# Designing a nanobody against a PqqD family protein

The target is a PqqD family protein from an Alphaproteobacteria bacterium.

Target sequence: MKPETRYKLDTKALTFEKFDDELIVINLARGTYSSLTGGAPAIFDLLAEARSATDIARLFGFDPDKSLERVSEIAAFLHLLVDNGFVGCVADGPSSPPPPNPFAWSEPAIEVFHDLSDLMKLDPIHEVDAEAGWPTKPQ

Starting nanobody, numbered sequentially: QVQLQESGGGLVQPGGSLRLSCAASGSPISSYLVGWYRQAPGKQREPVAISVIYDEAFYAEPVKGRFTISRDNAQNKVYLQMNSLKPEDTAVYYCWLKRELSSSESWGQGTQVTVSS

Here is the predicted structure of the unmutated complex.
């Protein structure tokens, strides 16, 4: 097994909007909406580029070799995002240096709601990157 | 309540191999973070290898390429294959698991690994 599985947002059927410390994601393909809190919105933003759990740990300011618990928790959360249709696994992605000011770590959390009709009006056009929805997807 | 029992420790020469086993009871391990920690004399307990799910695992730098963690969800067991052992690998090895939705951790009793000529 390779420790460098990389993950990237699959925005084809998603629309999303931030509210204070909460990210609301609508998954049109599955008819769900989700509330992402804690560290989850930051991880979501980082996955605009293909990144591994170790990449994300470094971007939060952890040394992955000394913070195995943190890397493992991030990886477990990434698998939860795959299971819920937010991200896909990709072969390679850019390498990023650690930021000068690492993101403050907070445990990521997600709640998934399966009845989209309960959600207040959302305008999917306002927060969607229309260019990311081109007919041809990167392979 | 999850209970963990390690086995497979012992005395081995440098360059040798050991396979640690951890039997879990009380709950299936399939949805847990599972792993191995070790504590050498006079040192703090440190993580060695952690398995998340399926085939994804993370290793401490000193053991990369030499140790392999694996799990058998059907038998509810976790393994640590330890190759090319060095004297600095001498420690008590602990099986560990944690539920992601809880701060609750479970620890085994430990199994001694001694690498000495």
């Amino acid at each position: 097994m390779k420790p460098e599985t990389r993950y990237k947002l699959d925005t084809k059927a998603l629309t999303f909007e931030k509210f204070d410390d909460e990210l609301i994601v609508i998954n049109l393909a599955r008819g769900t909406y989700s509330s992402l809190t804690g560290g989850a919105p930051a991880i979501f933003d980082l996955l605009a580029e293909a990144r591994s759990a170790t990449d994300i740990a470094r971007l939060f300011g952890f040394d992955p070799d000394k913070s195995l618990e943190r890397v493992s928790e991030i990886a477990a959360f990434l698998h939860l995002l795959v299971d819920n249709g937010f991200v896909g696994c990709v072969a390679d992605g850019p390498s990023s240096p650690p930021p000068p000011n690492p993101f403050a770590w907070s445990e990521p959390a997600i709640e998934v709601f399966h009845d989209l009709s309960d959600l207040m009006k959302l305008d999917p056009i306002h927060e969607v990157d229309a260019e990311a929805g081109w007919p041809t997807k990167p392979q | 309540q999850v209970q963990l029992q390690e086995s497979g420790g012992g005395l081995v020469q440098p360059g040798g191999s050991l396979r640690l086993s951890c039997a879990a009871s009380g709950s299936p391990i399939s949805s847990y973070l599972v792993g191995w920690y070790r504590q050498a004399p006079g040192k703090q307990r440190e993580p060695v290898a952690i398995s998340v799910i399926y085939d994804e695992a993370f290793y401490a730098e000193p053991v990369k390429g030499r140790f392999t963690i694996s799990r058998d969800n059907a038998q509810n067991k976790v393994y640590l294959q330890m190759n090319s052992l060095k004297p600095e690998d001498t420690a008590v090895y602990y099986c560990w698991l944690k539920r992601e939705l809880s701060s609750s951790e479970s620890w085994g009793q430990g199994t001694q690994v001694t690498v000495s000529s």

Every structure and outcome here is computed, and none rests on binding measurements.

## L33->Q, I50->E, F58->L, Y59->T

The binder's L33 in CDR1 touches target A76. In CDR2, I50 rests against target L68, E69 and S72, F58 covers T54, V71, S72 and A75, and Y59 grazes L68. Should you expect these changes to boost binding?

No, a large decline is predicted, and the starting design remains the incumbent. No reliable binding position emerges. Polar side chains may suit the hydrophobic contacts poorly, but no single change can be blamed.

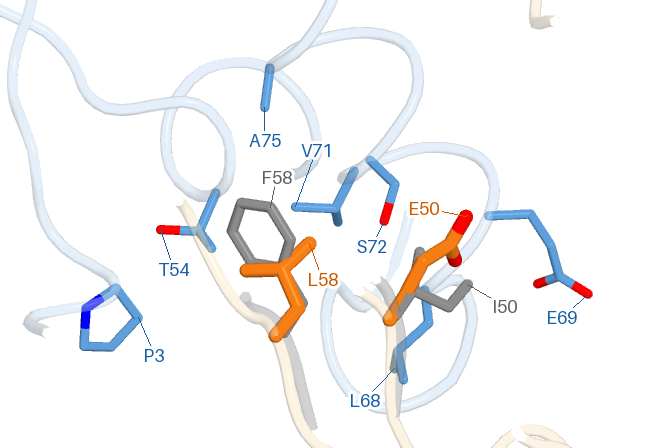
F58->L and I50->E overlaid on the earlier pose near target L68, E69, V71 and S72, with old side chains gray, new ones orange and target residues blue. Throughout, dashed lines are the polar contacts of just the one model drawn; the description keeps to bonds found in a majority of the models.

## L33->I, E56->I

Binder L33 touches target A76, while E56 in CDR2 hydrogen-bonds to target Y7 and H79. If you tried isoleucine at both, what would you anticipate?

A steep decline is predicted, leaving the incumbent in place. The complex cannot be modelled with confidence. Isoleucine cannot make glutamate's hydrogen bonds, though its branching at position 33 may also matter.

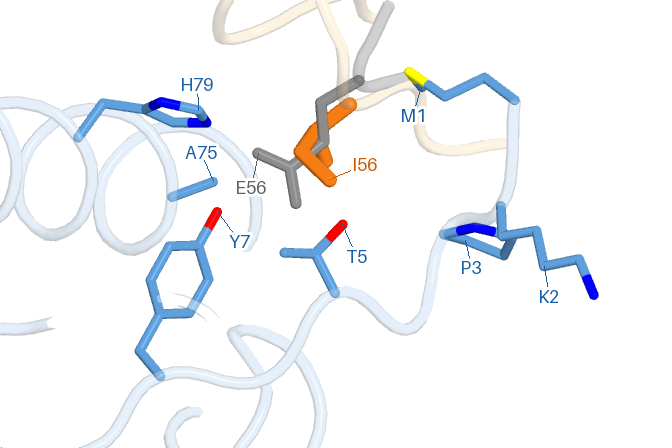
E56->I overlaid on the earlier pose near target Y7 and H79.

## F58->W, Y59->L

Binder F58 lies against target T54, V71, S72 and A75, and Y59 brushes L68. Where would you sort this design: stronger, weaker or unchanged?

Much weaker, by prediction, so neither change is kept. Its placement on the target is uncertain. Tryptophan may be too bulky here, but Y59->L could contribute.

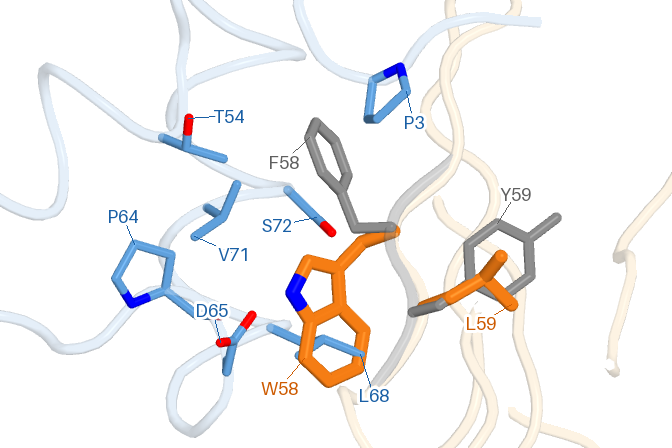
F58->W and Y59->L overlaid on the earlier pose near target T54, L68, V71 and S72.

## I50->H, V52->K

In the binder's CDR2, I50 meets target L68, E69 and S72, and V52 meets S72, A75 and A76. What do these changes do to affinity?

They lower predicted affinity sharply, and the incumbent stays. No dependable pose is found. Both side chains are larger and more polar, which probably suits close contact with the target helix poorly.

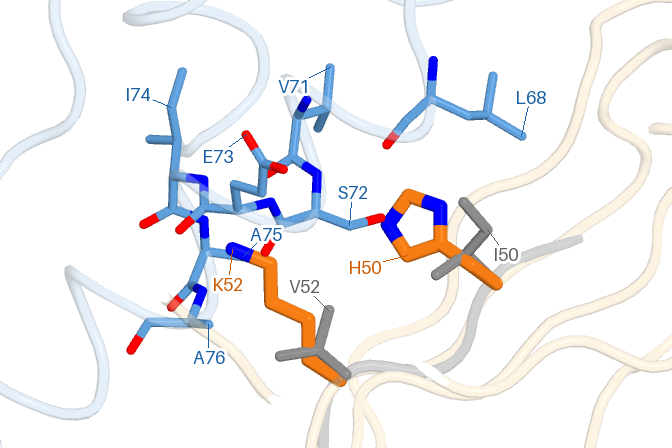
V52->K and I50->H overlaid on the earlier pose near target L68, S72, A75 and A76.

## D55->G, Y59->D

Binder D55 in CDR2 has no lasting target contact, and Y59 only skims target L68. Is this pair worth trying?

Probably not: binding is predicted to fall a long way, and both changes are dropped. The pose becomes uncertain, which such sparse contacts do not explain.

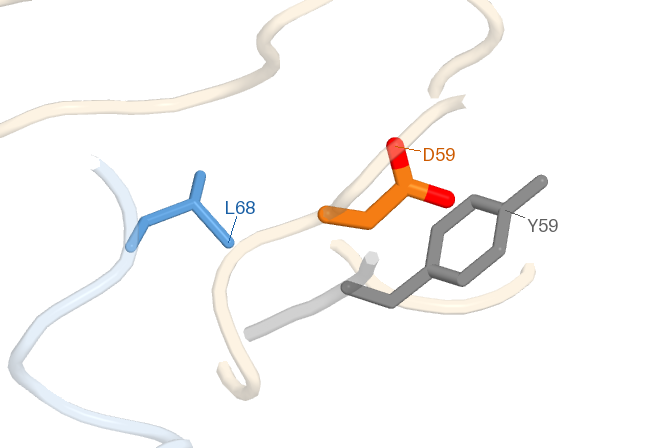
Y59->D beside target L68.

## F58->Y, L101->N

Binder F58 covers target T54, V71, S72 and A75, while L101 in CDR3 makes no consistent contact. Should you expect a boost?

Yes, a boost is predicted, and this design becomes the incumbent. Y58 keeps V71, S72 and A75. N101 touches target A109 and hydrogen-bonds to the backbone of I110. That bond plausibly anchors CDR3, although the changes are not tested separately.

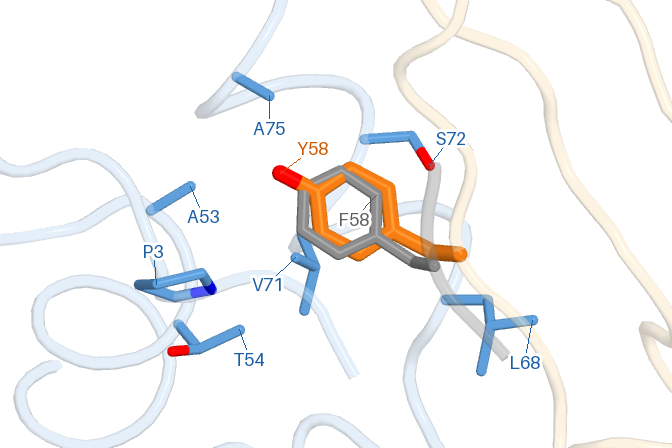
F58->Y near target V71, S72 and A75.

## V52->D

Binder V52 sits against target S72, A75 and A76. What outcome would you anticipate from aspartate?

A large predicted decline, so valine stays. The nanobody has no convincing placement. Burying a charge against alanines is probably costly, which also fits the earlier loss involving lysine here.

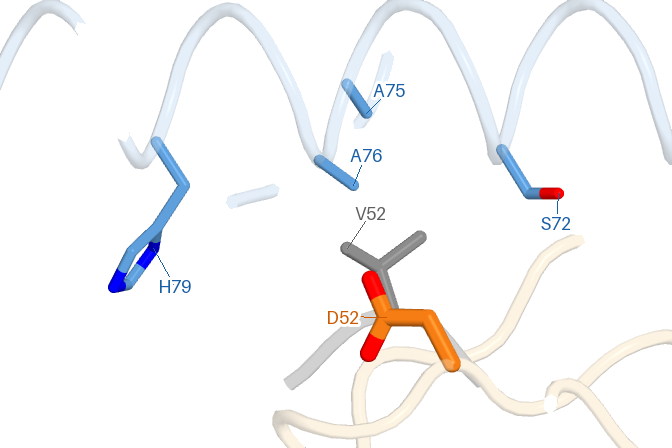
V52->D near target S72, A75, A76 and H79.

## I53->Q

Binder I53 in CDR2 leans on target H79. Which bin does glutamine belong in: stronger, weaker or unchanged?

Stronger, by prediction, and Q53 joins the incumbent. It only grazes H79, so contacts do not explain the gain. This position may simply be comfortable with a polar side chain.

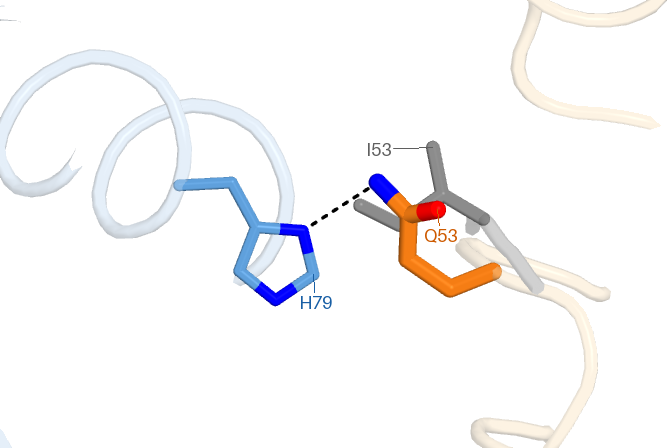
I53->Q beside target H79.

## L33->E

In the incumbent, binder L33 contacts target S72, E73 and A76. What does glutamate do to affinity?

It lowers predicted affinity greatly, and leucine stays. E33 hydrogen-bonds to S72 and still touches A76, but loses E73. Nearby contacts shift too, with binder W96 leaving target E69. The new bond probably cannot repay the cost of placing a negative charge near E73.

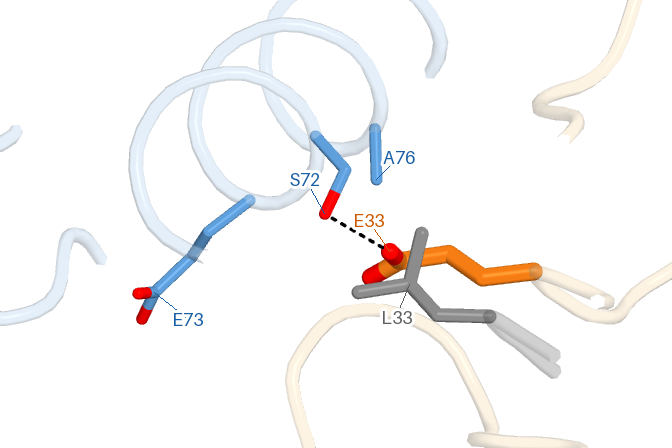
L33->E near target S72, E73 and A76.

## E56->D

Binder E56 now touches target M1, K2 and P3 and hydrogen-bonds to H79. Is the shorter acid worth trying?

Probably not; binding is predicted to fall, and E56 is retained. D56 keeps the bond to H79 and rests against it, but loses the target's N-terminal residues. With charge unchanged, reach seems to matter.

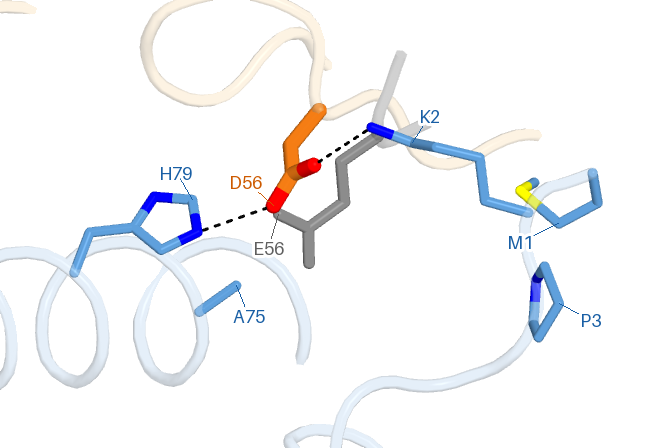
E56->D near target M1, K2, P3 and H79.

## I50->E

Binder I50 lies against target L68, E69 and S72. Should you expect this change alone to boost binding?

No, expect a large decline, and the incumbent holds. The modelled pose is unreliable. Glutamate probably covers L68 poorly and repels E69. It might also have been enough to sink the first design.

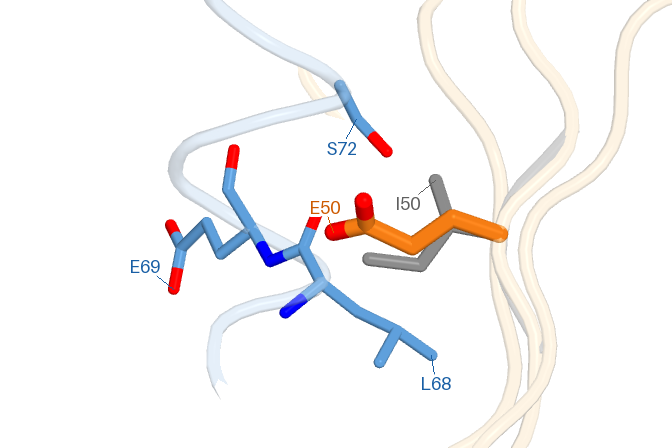
I50->E overlaid on the earlier pose near target L68, E69 and S72.

## V52->L, E56->R, Y59->D, N101->R

Binder V52 touches target S72, A75 and A76, E56 reaches the target's N-terminus and H79, and Y59 brushes D65 and L68. N101 meets target L80 and A109 and bonds to I110's backbone. What would you anticipate from changing all four?

A severe decline is predicted, and none is kept. No trustworthy complex results. Larger side chains could crowd position 52 or disrupt the hydrogen bonds at 56 and 101, but the causes cannot be separated.

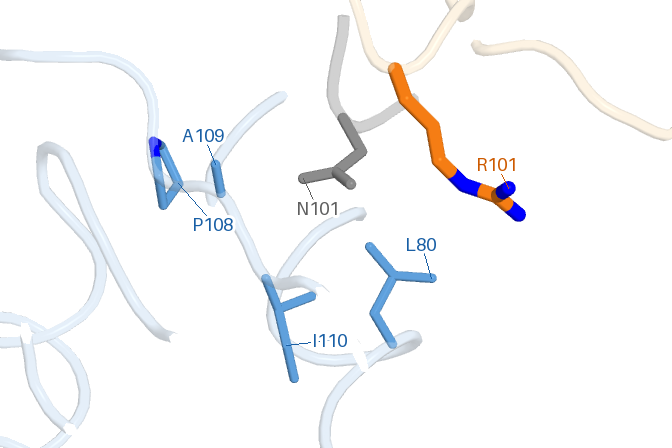
N101->R overlaid on the earlier pose near target L80, A109 and I110.

## Q53->T, Y59->Q, E100->I

Binder Q53 grazes target H79, Y59 skims D65 and L68, and E100 in CDR3 touches A76. Is this design stronger, weaker or unchanged?

Stronger, as modelled, and all three changes enter the incumbent. T53 settles against H79, Q59 brushes L68, and I100 covers both A76 and L80. Binder K98 gains a salt bridge with target E69 but also approaches the like-charged R70. Isoleucine on a hydrophobic patch is a plausible contributor, though it is not isolated.

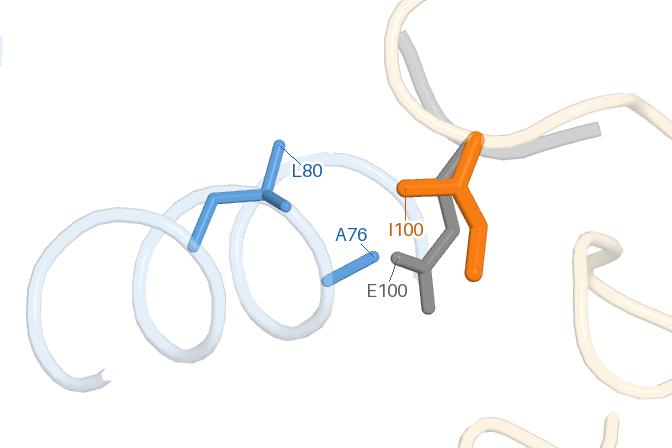
E100->I near target A76 and L80.

## D55->A, Q59->E, N101->F, S102->G

Binder D55, Q59 and S102 (in CDR3) lightly touch target K2, L68 and E107, respectively. N101 contacts target L80 and I110 and bonds to the latter's backbone. What do these changes do to affinity?

They lower predicted affinity steeply, so the incumbent stands. The light contacts persist. F101 meets target F77, L80, E107 and P108 but gives up the backbone bond. Binder L33 also loses target A76, and K98 loses its salt bridge with E107. The bulky ring may displace CDR3, though the other changes could share responsibility.

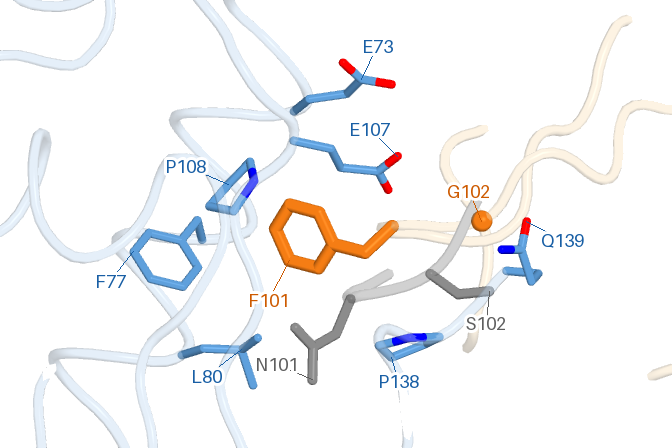
N101->F and S102->G near target F77, L80, E107 and P108.

## S31->N, W96->K, R99->K, S102->G

Binder S31 in CDR1 and R99 in CDR3 have no stable target contacts. W96, also in CDR3, rests on target E69, and S102 grazes E107. Is this set worth trying?

Probably, yes. A gain is predicted, and this design becomes the incumbent. K96 forms a salt bridge with E69, taking over from binder K98, which no longer sits near target R70. Binder E105 is no longer close to E69 either. N31 and K99 stay out of contact, and G102 still grazes E107. Better charge pairing is the likeliest reason, although W96->K is not tested alone.

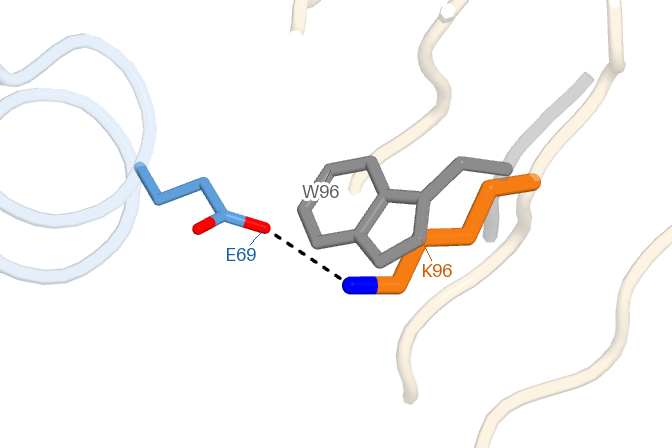
W96->K beside target E69.

## What this target wants from a binder

This last incumbent is the best design, predicted to bind far better than the start, with a confidently modelled interface. It carries S31->N, I53->T, F58->Y, Y59->Q, W96->K, R99->K, E100->I, L101->N and S102->G.

Final sequence: QVQLQESGGGLVQPGGSLRLSCAASGSPISNYLVGWYRQAPGKQREPVAISVTYDEAYQAEPVKGRFTISRDNAQNKVYLQMNSLKPEDTAVYYCKLKKINGSSESWGQGTQVTVSS

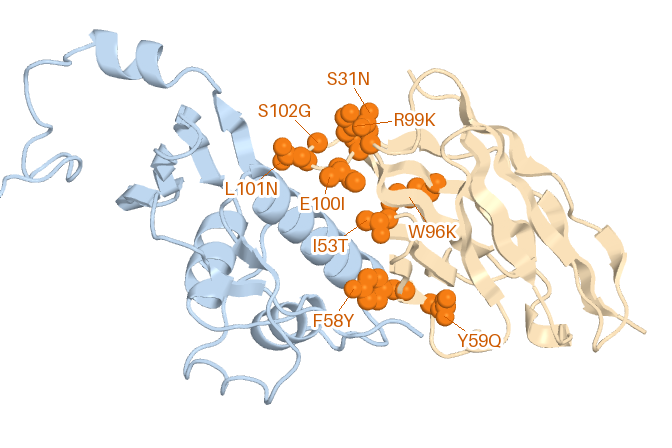
The final complex, with the target pale blue, the binder pale orange and side chains that differ from the start as orange spheres.

The predictions favor aliphatic binder residues L33, I50 and V52, with aromatic Y58, against the target helix from L68 to A76. Binder I100 extends this cover to target L80.

Around that core, they favor matched polar partners. Binder K96 and Y37 engage target E69, K98 pairs with E73 and E107, and K64 with D65. Binder E56 bonds to target H79, and N101 to the backbone of I110. Binder position 53 accepts glutamine or threonine. Support for Y58, K96, I100 and N101 comes from combined changes.

The predictions argue most clearly against acids at binder positions 33, 50 and 52, and against shortening E56. Less certainly, they disfavor tryptophan at 58 and bulky replacements for N101.